The residue that stands out at this site is an arginine, the only charged side chain in a patch of loops made mostly of aromatic and aliphatic residues. The target is the beta subunit of a C-deglycosylation enzyme from Actinomycetes, and the binder is a 121-residue nanobody. Every structure and outcome here is a computed prediction about their interface, not a measurement.

Target sequence: MFPERLLEAESLRPVPGGFTAALRLTWYRALPLSCIERITVTIDGQQVEQDAVRFSLGPVGPLPVAALAPLTDTWWYVLDSALLSVESAAAGEPGVHEISVVMGLHIPYLPVGGKPLVNLDTCAKQLEVAA

Starting nanobody: QVQLQESGGGLVQPGGSLRLSCAASGRITDDDISSWFRQAPGKEREFVATAILVIGLEFYADSVQGRFTVSRDNAKNTVYLQMNSLKPEDTAVYYCAIIKFGENNGYDTYWGQGTQVTVSS

Structure prediction before any mutation:
Amino acid sequence: MFPERLLEAESLRPVPGGFTAALRLTWYRALPLSCIERITVTIDGQQVEQDAVRFSLGPVGPLPVAALAPLTDTWWYVLDSALLSVESAAAGEPGVHEISVVMGLHIPYLPVGGKPLVNLDTCAKQLEVAA
Amino acid sequence: QVQLQESGGGLVQPGGSLRLSCAASGRITDDDISSWFRQAPGKEREFVATAILVIGLEFYADSVQGRFTVSRDNAKNTVYLQMNSLKPEDTAVYYCAIIKFGENNGYDTYWGQGTQVTVSS
């Protein structure tokens, strides 16, 4: 529910083979990592392959997003910064890139239509890569 | 422990309005989640509306969107459901629910006994 906080300000960093970003939980209460329904990344309008996206929180990870589903005992607290690592040749090109992240969180105590509510948030920021 | 008592149900004609109340015996805070559910005869209990005041969030079932409104009076420790433009398909027993959070991010859900709403000519 806090889309502007999904990507921490000034956290996008180019690295060899891609970039990293700091993520914050977009819900007002801590959730286990199993509540992460999806994290999708778009660079300049092109969605990155899911196998190129990795998530880390403290000692956990880097893991593919699909590997988070069984982690029912690892909690993401509101003040914790997670690390998103993205492999992309496109993000290595000089210039300014538009990075967009969509995160879906299921909220287990909010049933809507017999299923948990999925909280979706989108945040976009620019990544500058020097020539 | 929180005990919840709904009131304000009754018989109303189509197009009419009712205001349901849910009085709590324990304190309700802005961090608590207040919800309304309903159950028609022979059907599963279904979601109606939810409010989370601390983040200004409200959700409504598609079938009631634009007709029902949730609200709270903190001084009276009471949650409300305003139901306008009522239809025969709104006929059900309406239940109030409060979700309270404890330490370690655990939660408990407390239910009221229900109040009957009947929409009929």

Numbering runs sequentially along each chain, with no antibody scheme. At the start, the binder's Asp31 forms a salt bridge with that arginine, Arg29. CDR2 rests mainly on the target's Trp27 and Tyr28, while side chains from all three CDRs and the framework cover its stretch from Tyr109 to Val112. All mutations are in the binder, and each mutant is made from the best design so far, the baseline.

## Mutant 1: positions 54 and 105

Here Val54Tyr and Asn105Asp together raise predicted binding. In CDR2, Tyr54 lies against the target's Tyr28, as the valine did. In CDR3, Asn105 rested on the target's Trp75, whereas Asp105 forms a salt bridge with Arg29, packs against Arg29 and Ala30, and hydrogen bonds to the Ala30 backbone. A second carboxylate on the arginine is an attractive explanation, though neither mutation is tested alone. Both enter the baseline.

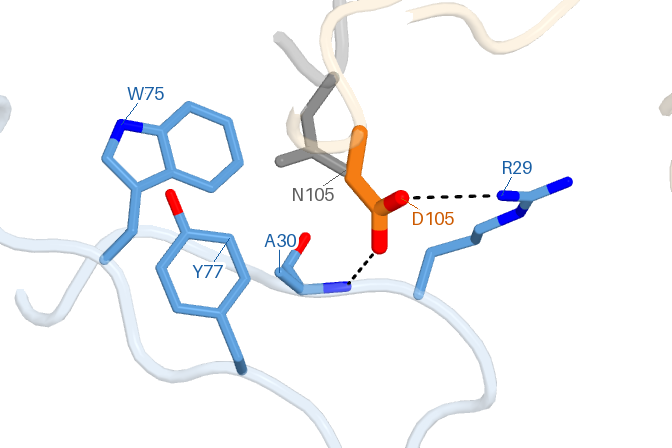
Asn105Asp near the target's Arg29, Ala30, Trp75 and Tyr77, with the old side chain gray, the new one orange and target residues blue. Only one of the repeated predictions is pictured each time, with dashes for its possible hydrogen bonds; the text counts only contacts that most of the models share.

## Mutant 2: position 106

Following Gly106Arg, the target is predicted to be bound better than by the baseline. This CDR3 glycine had no lasting contact. The arginine lies on the target's Trp75 and hydrogen bonds to Tyr77, probably because a long side chain with a flat, positive tip suits such aromatic surroundings. Arg106 is carried forward.

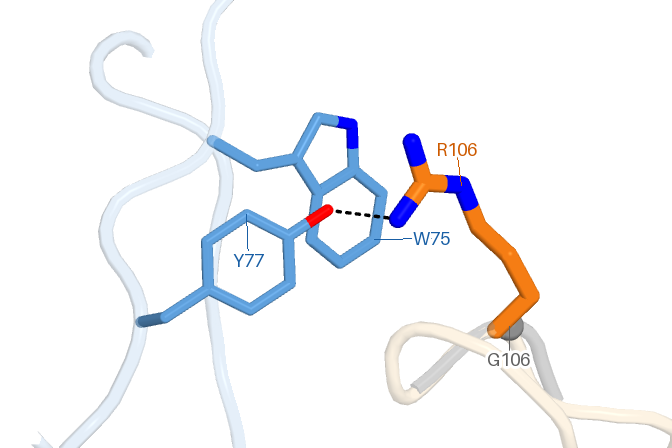
Gly106Arg with the target's Trp75 and Tyr77.

## Mutant 3: position 55

After Ile55Thr, the binder is expected to bind more loosely. In CDR2, Ile55 touches the target's Met1, Phe2, Trp27 and Tyr28, but threonine keeps only Met1 and Tyr28. It seems too small to fill this hydrophobic corner, and Ile55 stays.

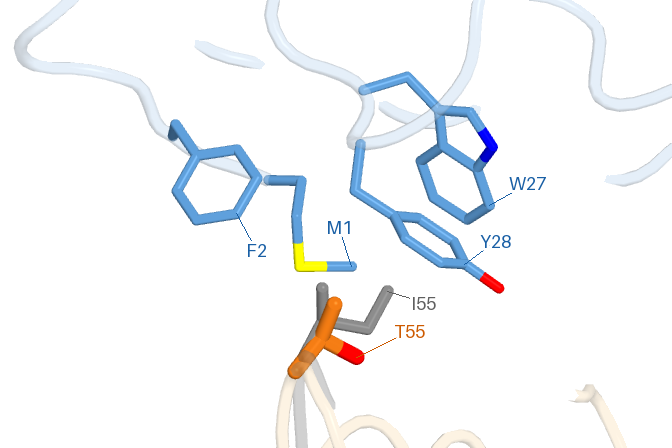
Ile55Thr among the target's Met1, Phe2, Trp27 and Tyr28.

## Mutant 4: positions 31 and 57

With Asp31Glu and Leu57Met, predicted binding holds steady. In CDR1, Glu31 preserves the salt bridge to the target's Arg29 and the backbone hydrogen bond to Tyr28, while its packing shifts from Tyr28 to Arg29. In CDR2, Met57 keeps the leucine's contact with the target's Trp27 but lets go of Met1. Neither conservative swap is retained.

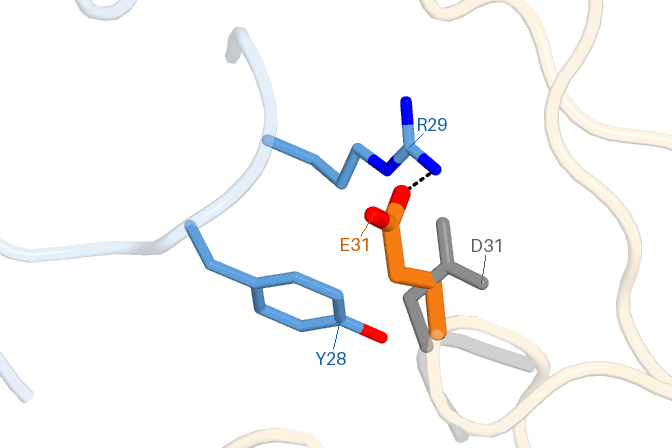
Asp31Glu beside the target's Tyr28 and Arg29.

## Mutant 5: positions 31, 104 and 109

The mutant combining Asp31Glu, Asn104His and Thr109Tyr is predicted to be about as able to bind as the baseline. Glu31 again keeps its salt bridge and hydrogen bond, though it no longer packs against the target's Tyr28. In CDR3, His104 only grazes the target's Tyr77, where the asparagine rested. The binder's new Tyr109 reaches the target's own Tyr109, packing against it and hydrogen bonding to its backbone, whereas the threonine made no regular contact. The baseline is unchanged.

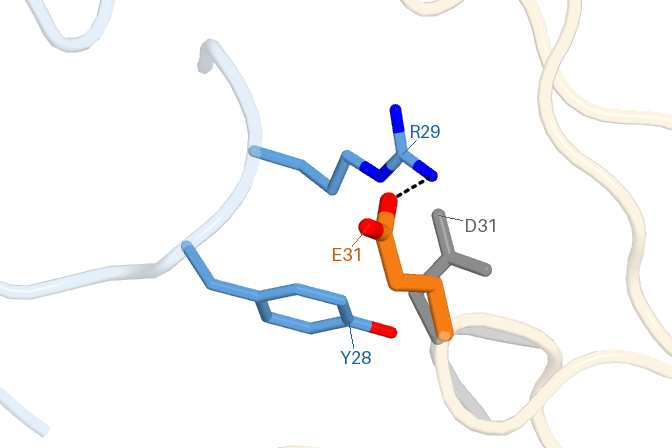
Asp31Glu with the target's Tyr28 and Arg29.

## Mutant 6: position 109

What Thr109Tyr does alone is leave modelled binding about where it was. The ring again adds packing and a hydrogen bond at the target's Tyr109, and the contacts do not explain why this brings no gain. The baseline keeps its threonine.

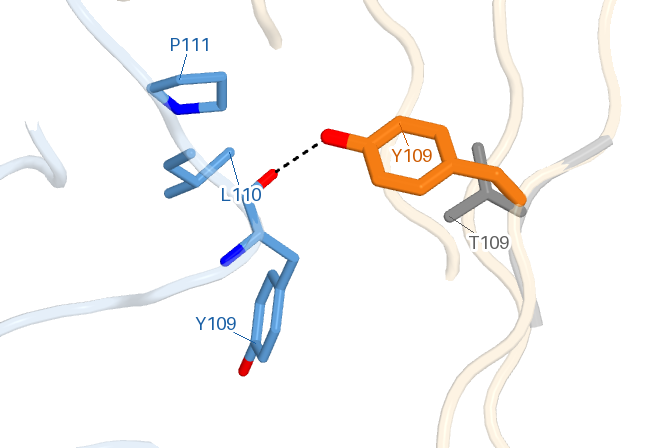
Thr109Tyr near the target's Tyr109, Leu110 and Pro111.

## Mutant 7: position 31

Here Asp31Glu by itself keeps predicted binding steady. Packing on the target's Tyr28 goes, but the backbone hydrogen bond to it and the Arg29 salt bridge survive. The flexible arginine can apparently pair with an acid of either length. Asp31 remains.

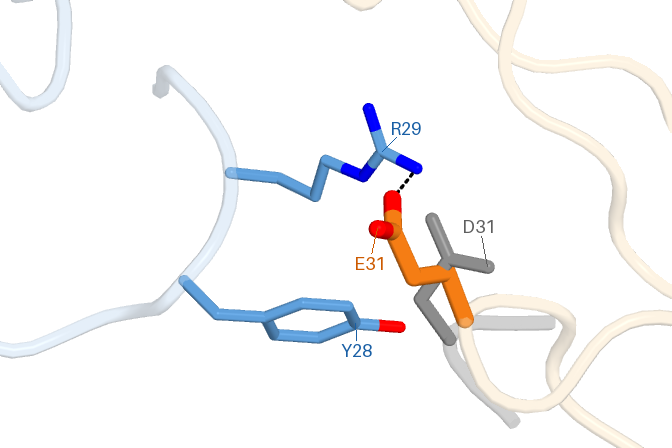
Asp31Glu next to the target's Tyr28 and Arg29.

## Mutant 8: positions 31, 99 and 101

Following Asp31Met, Ile99Arg and Phe101Ala, the target is expected to be bound far worse than by the baseline. Met31 still touches the target's Tyr28 and Arg29 but cannot form a salt bridge. In CDR3, Ile99 and Phe101 both leaned on the target's Tyr109; Arg99 hardly reaches it, and Ala101 touches only Arg29. The binder's Phe37, Thr50 and Ile52 also lose contacts. The damage cannot be assigned to one mutation, and all three are dropped.

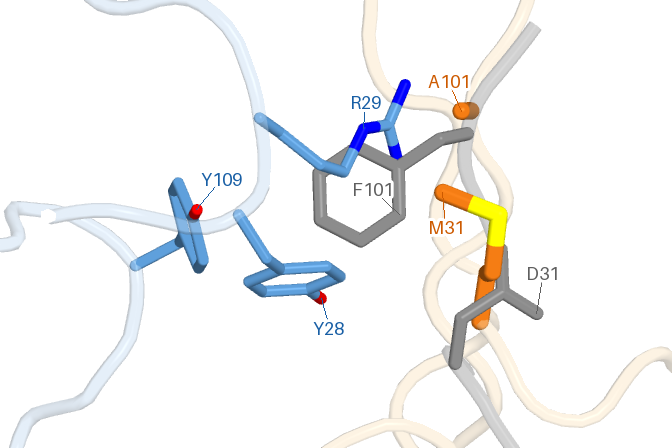
Asp31Met and Phe101Ala with the target's Tyr28, Arg29 and Tyr109.

## Mutant 9: positions 31 and 101

After Asp31Phe and Phe101Asp, the binder is predicted to bind much more loosely. Phe31 packs on the target's Tyr28 and Arg29, while Asp101 takes up a salt bridge with Arg29 and abandons the target's Tyr109. The binder's Asp105 loses its own salt bridge, and Ile33 leaves the target's Leu110. Placement of the acid and the ring seems to matter, since exchanging them costs so much. The baseline stands.

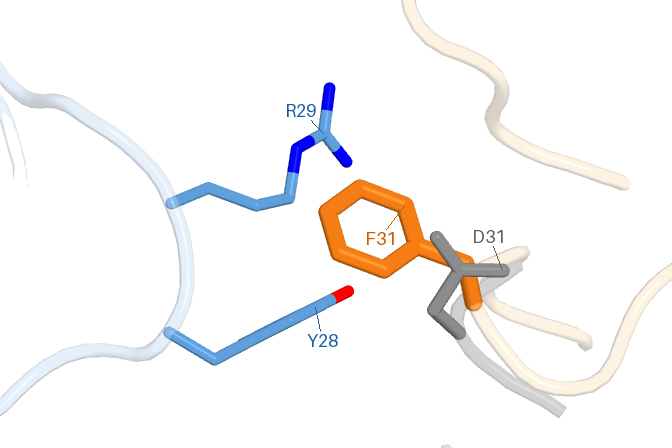
Asp31Phe against the target's Tyr28 and Arg29.

## Mutant 10: position 58

For Glu58Thr, the takeaway is that computed binding holds steady. Neither side chain at this CDR2 position makes persistent contact with the target, which probably explains the indifference. Glu58 is kept.

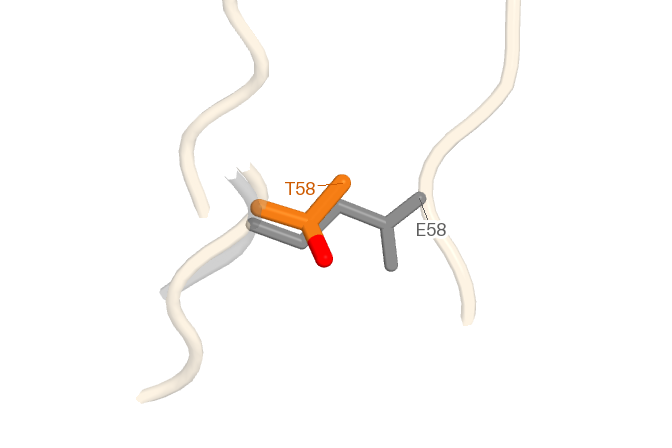
Glu58Thr, with no target residue close enough to be drawn.

## Mutant 11: position 33

The Ile33Thr mutant is predicted to be about as able to bind as the baseline. In CDR1, the isoleucine packs against the target's Tyr109 and Leu110, while threonine only brushes these and Tyr28. The binder's Tyr107 picks up the target's Pro108, which may compensate. A smaller residue seems tolerable here, but the mutation is not adopted.

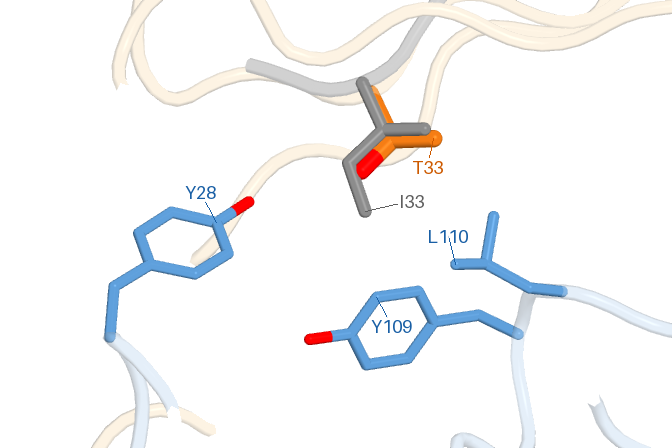
Ile33Thr near the target's Tyr28, Tyr109 and Leu110.

## Mutant 12: position 101

What Phe101Leu does is sharply reduce predicted binding. Leucine still touches the target's Arg29 and Tyr109, and the backbones of Leu101 and Gly102 even gain hydrogen bonds to Arg29. However, the binder's Asp105 loses its hold on Arg29 and Ala30 and falls back onto Trp75. I infer that the flat ring fits between the target's arginine and tyrosine and helps position CDR3, which agrees with the poor showing of the alanine and aspartate mutants. Phe101 stays.

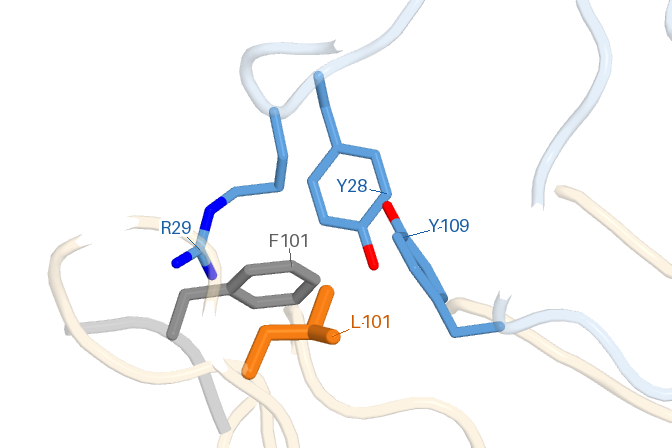
Phe101Leu with the target's Tyr28, Arg29 and Tyr109.

## Mutant 13: positions 55, 104 and 107

Here Ile55Tyr, Asn104His and Tyr107Pro keep predicted binding steady. Tyr55 holds the target's Met1, Phe2 and Tyr28 but not Trp27, and the neighboring Tyr54 comes off Tyr28. In CDR3, His104 and Pro107 preserve their predecessors' contacts with the target's Tyr77 and Tyr109, respectively. Unlike threonine, tyrosine at 55 still reaches Phe2, so bulk may be what counts there. None of these is carried forward.

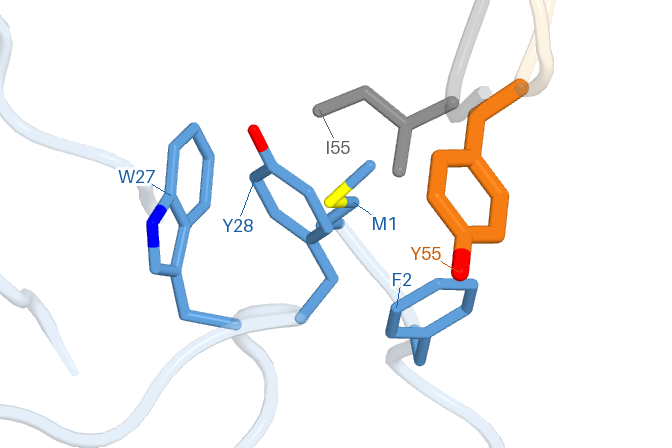
Ile55Tyr among the target's Met1, Phe2, Trp27 and Tyr28.

## Mutant 14: positions 52, 57 and 99

Following Ile52Leu, Leu57Phe and Ile99Tyr, the modelled target is bound far worse than by the baseline. In CDR2, Leu52 keeps the target's Trp27 and Tyr28 and adds Leu110, while Phe57 leaves Met1 and Trp27 for Leu110, Val112 and Leu117. Tyr99 makes only glancing contact with the target's Tyr109 and Pro111. The binder's Thr50, Ile55 and Phe59 each lose a partner, suggesting that the larger rings crowd the interface. The set is discarded.

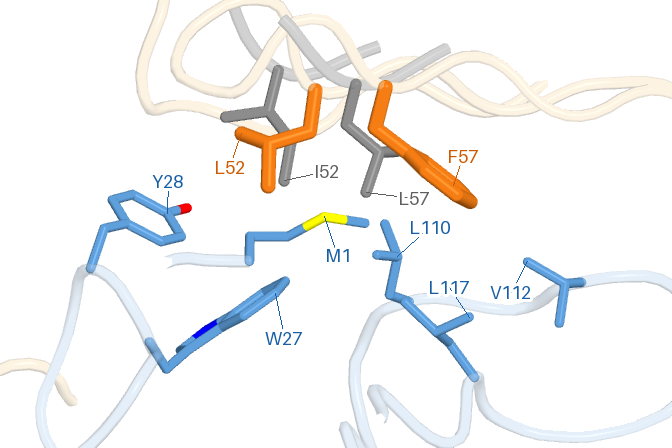
Leu57Phe and Ile52Leu with the target's Met1, Trp27, Tyr28, Leu110, Val112 and Leu117.

## Mutant 15: positions 33 and 55

After Ile33Met and Ile55Thr, the binder is expected to bind far more loosely. Met33 keeps the target's Tyr109 and Leu110, but Thr55 now touches only Tyr28. The binder's Ile52, Tyr54 and Arg106 lose packing while Phe47 and Phe59 gain contacts, as though the nanobody has shifted. The drop exceeds that for Ile55Thr alone, so methionine probably adds to the cost. Both isoleucines remain.

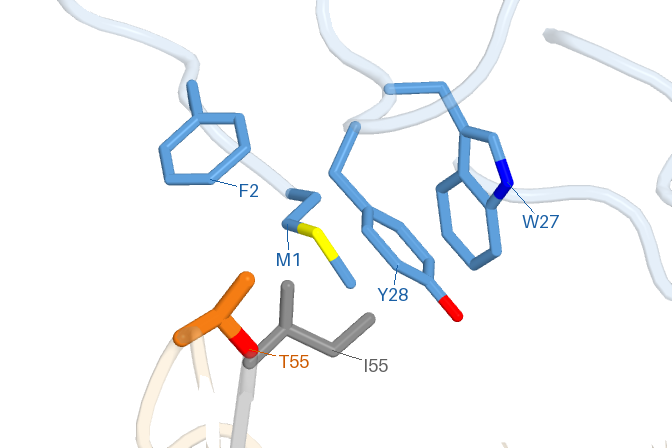
Ile55Thr with the target's Met1, Phe2, Trp27 and Tyr28.

## Mutant 16: positions 50 and 99

With Thr50Trp and Ile99Tyr, predicted binding deteriorates badly. In CDR2, Trp50 keeps the threonine's contact with the target's Leu110, adds Leu117 and hydrogen bonds to the Pro111 backbone. Tyr99 packs on the target's Tyr109, as isoleucine did. These contacts do not account for the loss, although every mutant that enlarges position 99 fares this poorly, always alongside other mutations. Neither is kept.

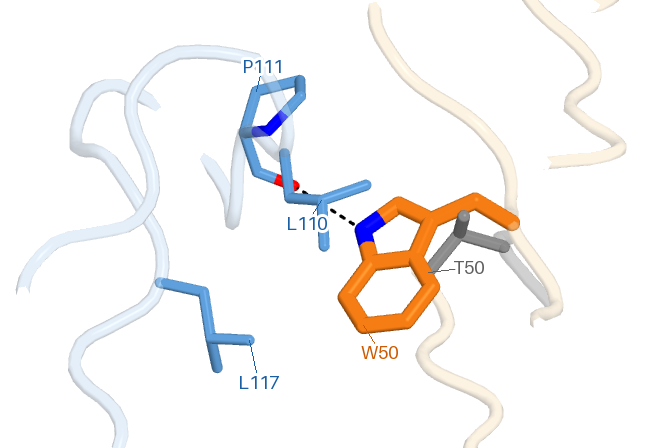
Thr50Trp near the target's Leu110, Pro111 and Leu117.

## Mutant 17: positions 33, 34 and 109

The mutant carrying Ile33Val, Ser34Gly and Thr109Tyr is predicted to be better able to bind the target. Val33 keeps the target's Tyr109 and gives up Leu110, while CDR1 position 34 has no stable contact before or after. The binder's Tyr109 packs on its namesake in the target, and Phe101 and Tyr107 gain the target's Tyr28 and Pro108, respectively. Since Thr109Tyr was neutral alone, trimming CDR1 may let the loops settle more closely, but no single mutation can take the credit. All three are carried forward.

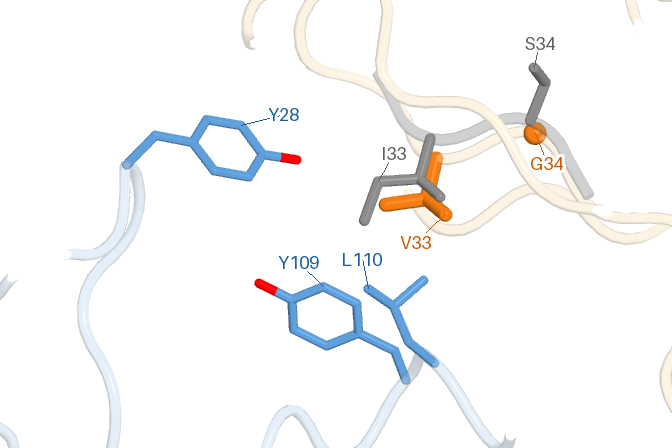
Ile33Val and Ser34Gly with the target's Tyr28, Tyr109 and Leu110.

## What the target wants

The best design overall is mutant 17, carrying Ile33Val, Ser34Gly, Val54Tyr, Asn105Asp, Gly106Arg and Thr109Tyr. Its predicted binding is far better than that of the starting nanobody, and its interface is modelled with confidence.

Final nanobody: QVQLQESGGGLVQPGGSLRLSCAASGRITDDDVGSWFRQAPGKEREFVATAILYIGLEFYADSVQGRFTVSRDNAKNTVYLQMNSLKPEDTAVYYCAIIKFGENDRYDYYWGQGTQVTVSS

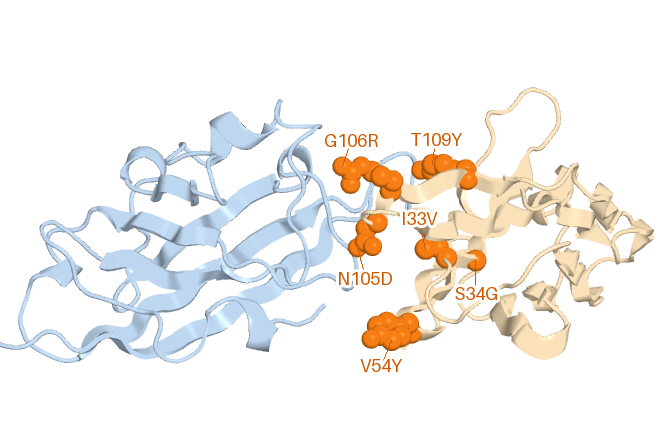
The final complex, with the target pale blue, the binder pale orange and side chains that differ from the start as orange spheres.

Around the target's Arg29, the predictions favor two acids and a ring: aspartate or glutamate at binder position 31, aspartate at 105, and phenylalanine at 101, which also reaches the target's Tyr109. They favor arginine at 106 for the target's Trp75 and Tyr77, and a sizeable hydrophobic side chain at 55 for the corner formed by Met1, Phe2, Trp27 and Tyr28. Along the target's Tyr109 to Val112, the preferred arrangement keeps compact, branched side chains at binder positions 33, 50 and 99, with the framework's Phe37 and Phe47 covering Pro111 and Val112.

The clearest things to avoid are replacing Phe101 and shrinking Ile55 to threonine. Removing the acid at 31, lengthening 33 or adding bulk at 50, 57 or 99 also looks unfavorable, though that evidence comes only from combined mutations. In these models, an extra contact is of little use if it disturbs the salt bridges and packing already in place.